# Reading a nanobody interface on a C-terminal sorting domain

The target is a secretion system C-terminal sorting domain-containing protein from Ignavibacteriota, possibly just one domain of it.

Target sequence: MEQNYPNPFNPTTKIRFSVPSQLRGSSLSSNVTLKVFDIYGNEIATLVDGELNSGEHSVVFDATGLPIGEYFYRLSSPTFSQTKSMGIIK

Starting nanobody (VHH): DVQLVESGGGSVQAGGSLRLSCAASGKTYSLTLMGWFRQAPGKEREGVAAGYRSSGRTYYADSVKGRFTVSLDNAENTVYLQMNSLKPEDTALYYCAALNLEDYIVTSESLYDYWGQGTQVTVSS

The site is a face of beta strands, bearing the target's F37, E70, F72, R74 and T83, bordered by a loop containing its I39, Y40 and G41. The nanobody meets it mainly through CDR3, with help from CDR1, CDR2 and the framework. Numbering is sequential along each chain rather than by an antibody scheme, and residues are the binder's unless assigned to the target. All structures and effects here come from computation, not experiment.

## CDR3 around the target's F72

The first step is L111Y. L111 packs against the target's F37, G41 and F72, and its backbone hydrogen bonds to the target's R74. The binder carrying L111Y is predicted to fall far behind the starting design. It has no reliable pose, and my guess is that tyrosine is too bulky and polar for this hydrophobic spot.

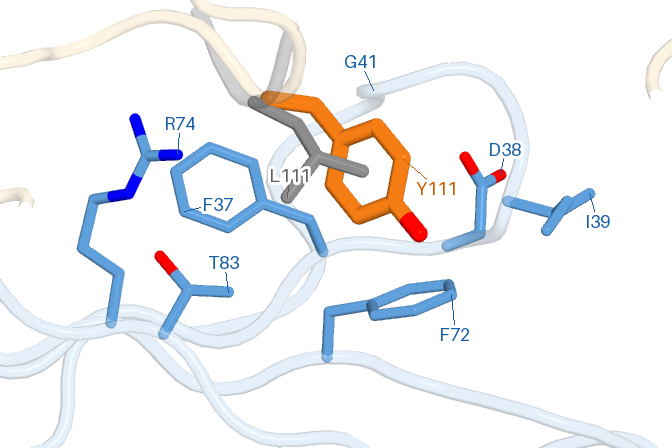
L111Y laid onto the earlier pose near the target's F37, G41, F72 and R74, with the old side chain gray, the new one orange and target residues blue. Dashes in these pictures mark polar contacts in a single prediction; some don't hold up in repeat predictions, and the text doesn't count them.

Next, L101I changes a leucine resting on the target's F72 and T83. It appears detrimental to predicted binding, and the complex becomes uncertain. Isoleucine is just as greasy but branches nearer the backbone, so shape probably matters.

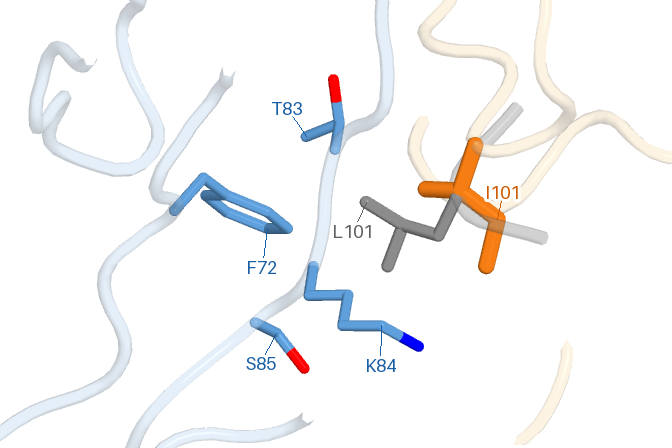
L101I beside the target's F72, T83 and K84.

L99Q and Y112V come together. L99 lies against the target's F72, while Y112 packs on the target's Y40 and hydrogen bonds to the backbone of its I39. The variant is expected to bind far less strongly. No dependable pose emerges, and either the polar glutamine or the missing tyrosine could be responsible.

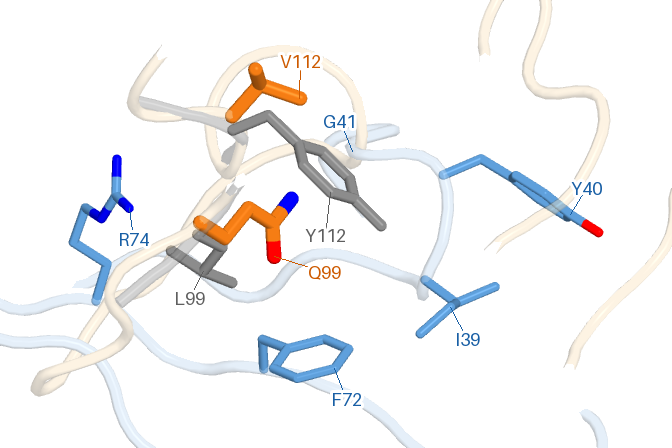
L99Q and Y112V laid onto the earlier pose near the target's I39, Y40 and F72.

L101Y returns to the leucine on the target's F72 and T83. Introduce it and predicted binding declines, again without a clear placement. Since isoleucine also loses, the spot seems to suit leucine's particular outline.

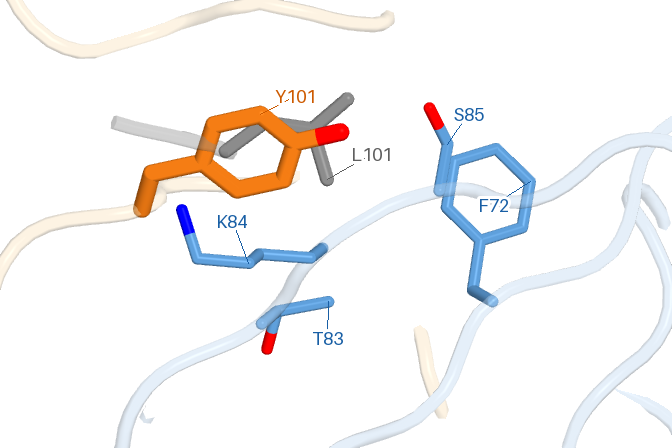
L101Y beside the target's F72, T83 and K84.

Y104Q replaces a tyrosine that only grazes the target's S81. Against the best design so far, the prediction is about a tie, and Y104 stays. Q104 makes a main-chain hydrogen bond with the target's S81, which needs no particular side chain and apparently adds little.

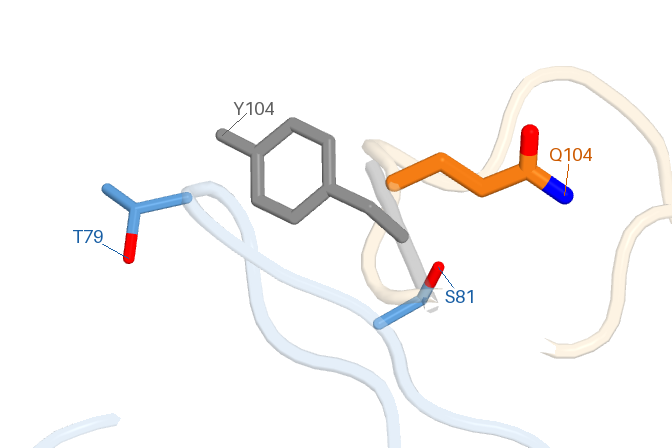
Y104Q near the target's T79 and S81.

L99F with L101S alters both leucines on the target's F72, the latter also touching its T83. This binder is predicted to underperform badly, and its position is unresolved. Crowding by phenylalanine and a gap left by serine are both plausible, but the pair cannot separate them.

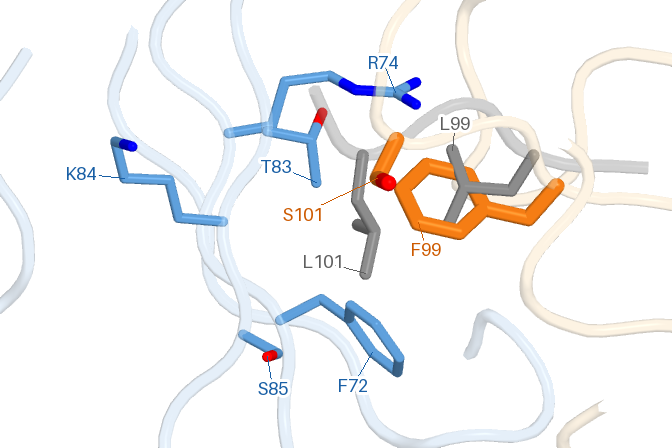
L99F and L101S near the target's F72, R74 and T83.

L111M revisits the leucine among the target's F37, G41 and F72. It appears harmful to modelled binding, though less so than tyrosine. With no trustworthy pose, I can only infer that flexible methionine fills the space less snugly than leucine.

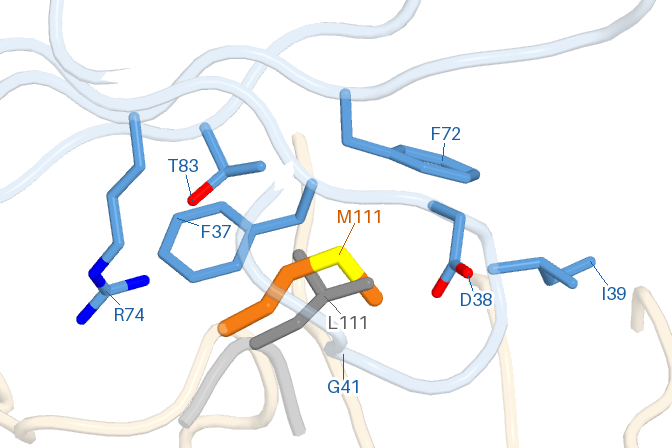
L111M among the target's F37, G41 and F72.

## CDR3 along the strands and the I39 loop

E102D and T107G change residues that have no steady contact with the target. The variant is predicted to bind far more strongly and becomes the best design so far. D102 forms a salt bridge with the target's K84 and hydrogen bonds through the backbone with its Q82 and T83, while G107 makes a backbone bond to its S81. Elsewhere, A50 reaches the target's I39, L99 its T83, and Y104 the backbone of its M1. A shorter acid and a flexible glycine may let CDR3 settle along the strand, though neither mutation is tested alone.

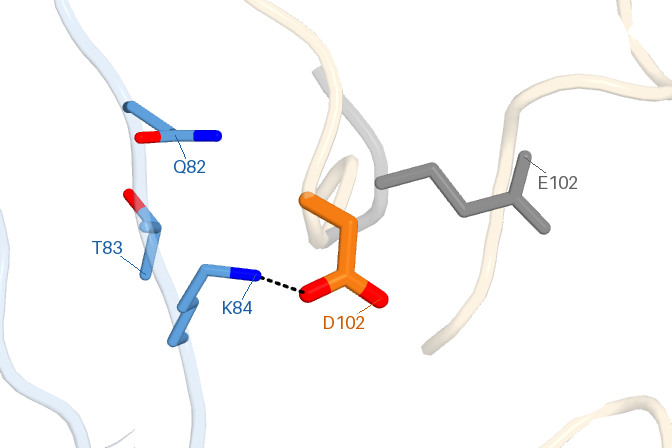
E102D with the target's Q82, T83 and K84.

E109R reverses the charge of a glutamate that packs on the target's T33 and pairs with its K35. The result is a decline in predicted binding. The arginine merely brushes the target's T33, R74 and their neighbours, and G107 loses its bond to the target's S81. A positive charge probably sits poorly near the target's K35 and R74.

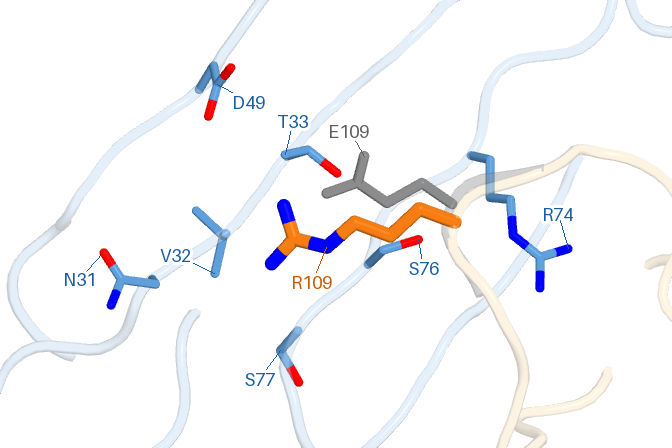
E109R near the target's N31, T33, R74 and S76.

D102A is paired with Y112N. D102 holds the target's Q82, T83 and K84, and Y112 lies on its I39 and Y40, bonding to the I39 backbone. The computed advantage goes heavily to the best design so far. The variant cannot be placed with confidence, perhaps because it gives up both a salt bridge and an aromatic contact.

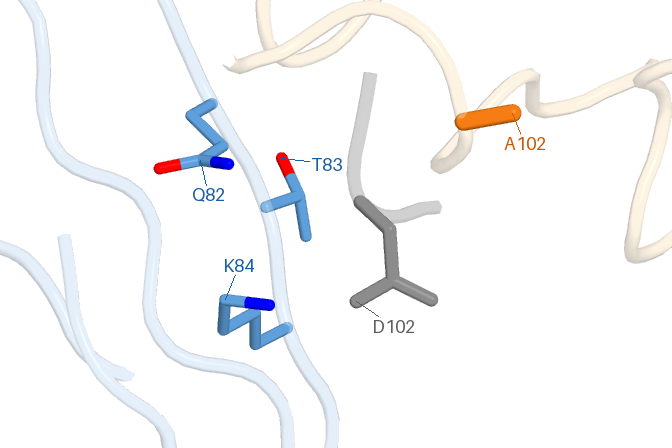
D102A laid onto the earlier pose by the target's Q82, T83 and K84.

Y112F removes only the hydroxyl from that tyrosine on the target's I39 and Y40. This binder is predicted to do far worse. The ring still packs on the target's loop, now including G41, but the hydrogen bond is gone. A50 also leaves the target's I39, Y59 loses its bond to the target's E70, and I105 its packing on the target's S81. The hydroxyl likely helps set the position of the whole binder.

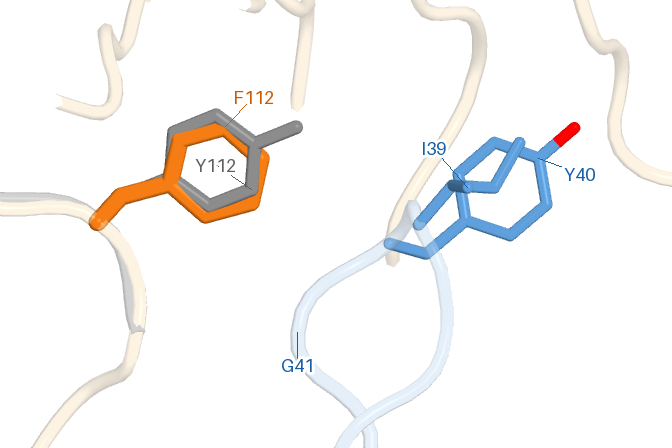
Y112F against the target's I39, Y40 and G41.

S110E changes a serine whose backbone bonds to the target's R74. It appears beneficial to predicted binding and is carried forward. E110 keeps the same bond and adds nothing, so the contacts do not explain the gain. Longer-range attraction to the target's basic residues is one possibility.

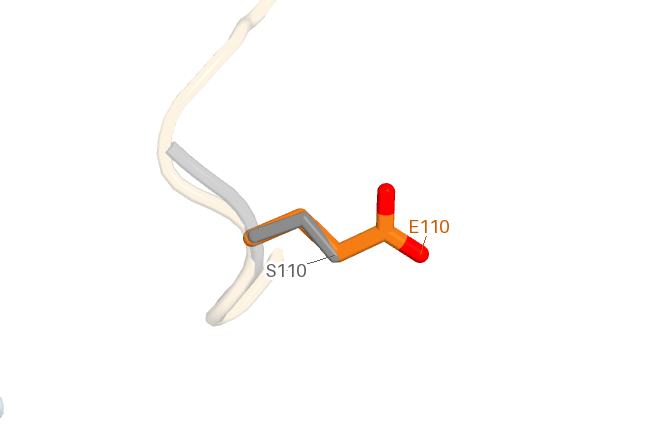
S110E, with no target residue close enough to be drawn.

## CDR1, CDR2 and the middle of CDR3

T32D alters a CDR1 residue with no lasting target contact. The variant is expected to bind about as strongly, and T32 stays. The aspartate finds no partner either, which probably explains the indifference.

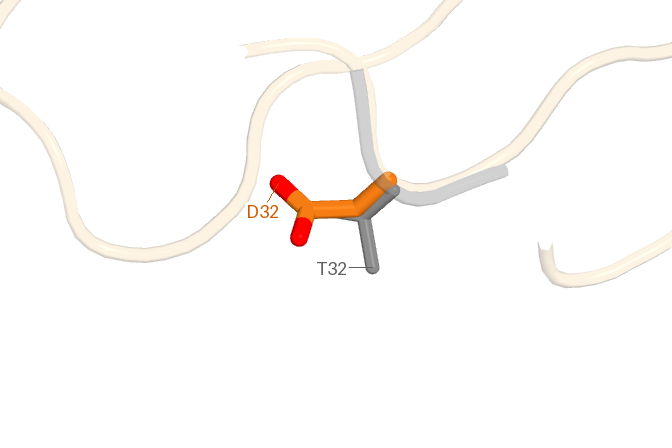
T32D, with no target residue near enough to show.

V106G comes with E109R. V106 skims the target's T79, and E109 meets its T33 and K35. Introduce both and modelled binding drops. G106 gains a backbone bond to the target's S81 as G107 loses its own, and L33 picks up the target's F72. R109 packs on the target's T33 but has no salt bridge, a loss shared with the single mutant and a likely cause.

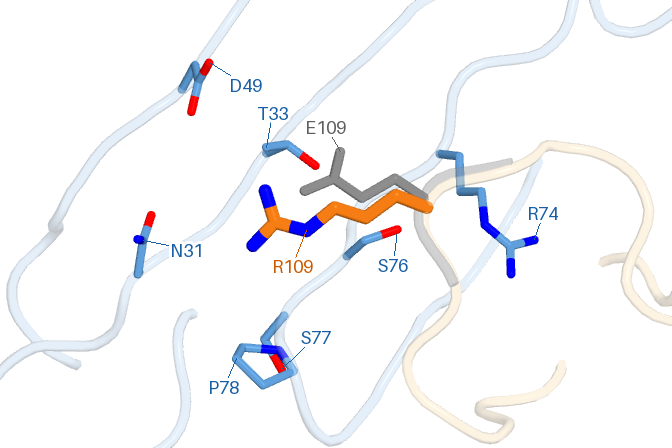
E109R near the target's T33, R74 and S76.

D103G trims an aspartate in faint contact with the target's S81 and Q82. The predicted advantage lies with the best design so far. The glycine stays peripheral, and L33 gains the target's F72 while I105 stops packing on its S81. These small shifts offer no clear explanation.

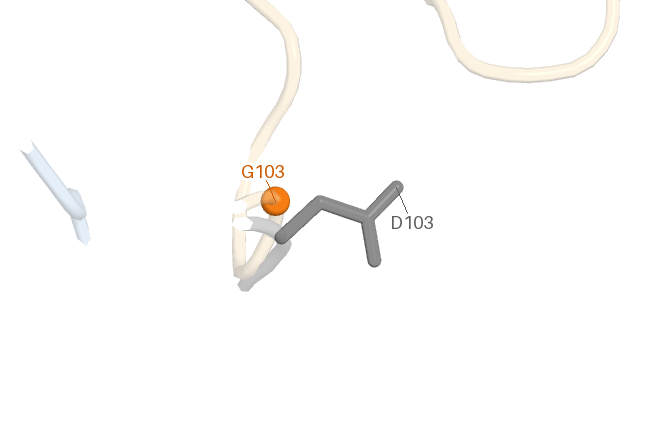
D103G, with no target residue within drawing range.

Y52R and Y59G replace CDR2 tyrosines that both hydrogen bond to the target's E70. Y52 also packs on that glutamate, and Y59 on the target's I39. The binder carrying them is predicted to underperform. R52 makes a salt bridge with the target's E70 and L33 gains its F72, but G59 hardly reaches its Y40. The new charge pair may not repay the loss of the tyrosines.

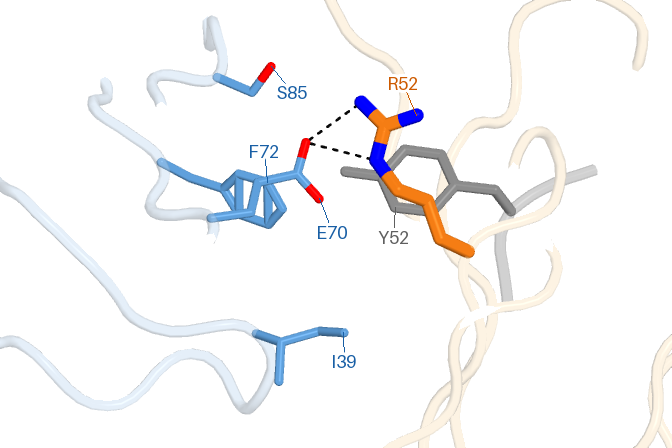
Y52R near the target's I39, E70 and F72.

Y52F, I105M and L111F arrive together. Y52 bonds to the target's E70, I105 packs on and pairs backbones with its S81, and L111 sits among its F37, G41 and F72. The combination appears very detrimental to predicted binding. F52 packs on the target's E70 and F72 without the hydrogen bond, M105 keeps only the backbone pairing, and F111 adds the target's I39. Nearby, V106 takes over from G107 in bonding to the target's S81, while Y104 loses its bond to the target's Q82 and E109 its packing on the target's T33. A larger residue at 111 may displace CDR3, but the blame cannot be divided.

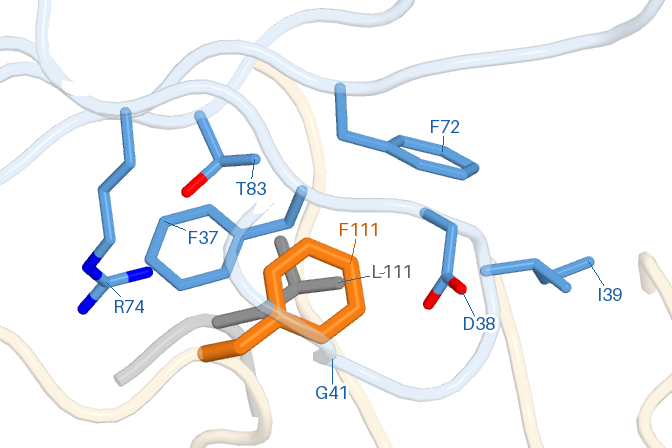
L111F among the target's F37, I39, G41 and F72.

L33I and N100A change a CDR1 leucine on the target's I39 and a CDR3 asparagine just touching its T83. The variant is expected to bind more strongly, and both mutations are kept. I33 spans the target's I39 and F72, while A100 has no steady contact. Y59 gains packing on the target's Y40 and L111 on its I39, though A61 loses a backbone bond to the target's Y40 and I105 its packing on the target's S81. Better hydrophobic fit is a plausible reason, without proving which mutation supplies it.

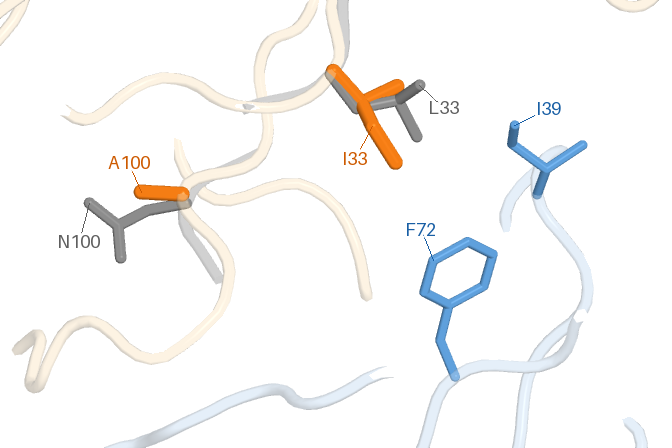
L33I and N100A, with the target's I39 and F72.

D103G now comes with I105T and S108H. D103 lightly touches the target's S81 to T83, I105 pairs backbones with its S81, and the S108 backbone bonds to its R74 and S76. Introduce all three and predicted binding improves, so they are retained. G103 and T105 keep the old contacts, H108 adds a backbone bond to the target's S81, and V106 gains backbone bonds to its R74 and S81, while I33 leaves its I39. The loop seems to seat better against the strands. D103G alone lost earlier, so it is either a passenger or dependent on its new neighbours.

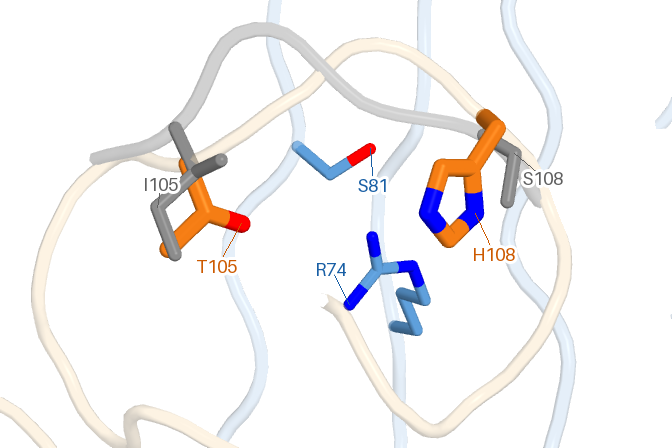
S108H and I105T near the target's R74 and S81.

## The whole interface

That design is the overall best, with a confidently modelled interface and far better predicted binding than the start. It carries L33I, N100A, E102D, D103G, I105T, T107G, S108H and S110E.

Final sequence: DVQLVESGGGSVQAGGSLRLSCAASGKTYSLTIMGWFRQAPGKEREGVAAGYRSSGRTYYADSVKGRFTVSLDNAENTVYLQMNSLKPEDTALYYCAALALDGYTVGHEELYDYWGQGTQVTVSS

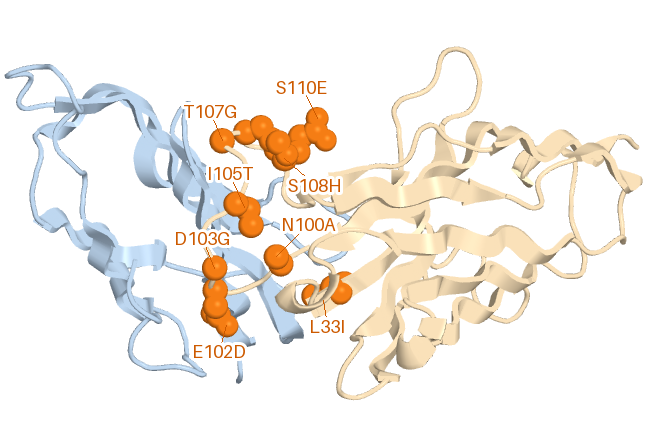
The final complex, with the target pale blue, the binder pale orange and side chains that differ from the start as orange spheres.

The predictions favor a fitted hydrophobic center: leucines at 101 and 111 on the target's F72, supported by L99 and I33. At the target's I39 loop they favor Y112 with its hydroxyl, and at its E70, less certainly, tyrosines at 52 and 59. They also favor acids facing the target's basic residues, with D102 at its K84, E109 at its K35 and the untested D113 at its R74, plus glutamate at 110.

The middle of CDR3 works largely through backbone bonds to the target's R74, S76 and S81 to T83, so side chains there are best judged in combination. The changes to avoid, by these predictions, are reshaping the leucines at 101 and 111, removing the hydroxyl at 112, and putting a positive charge at 109.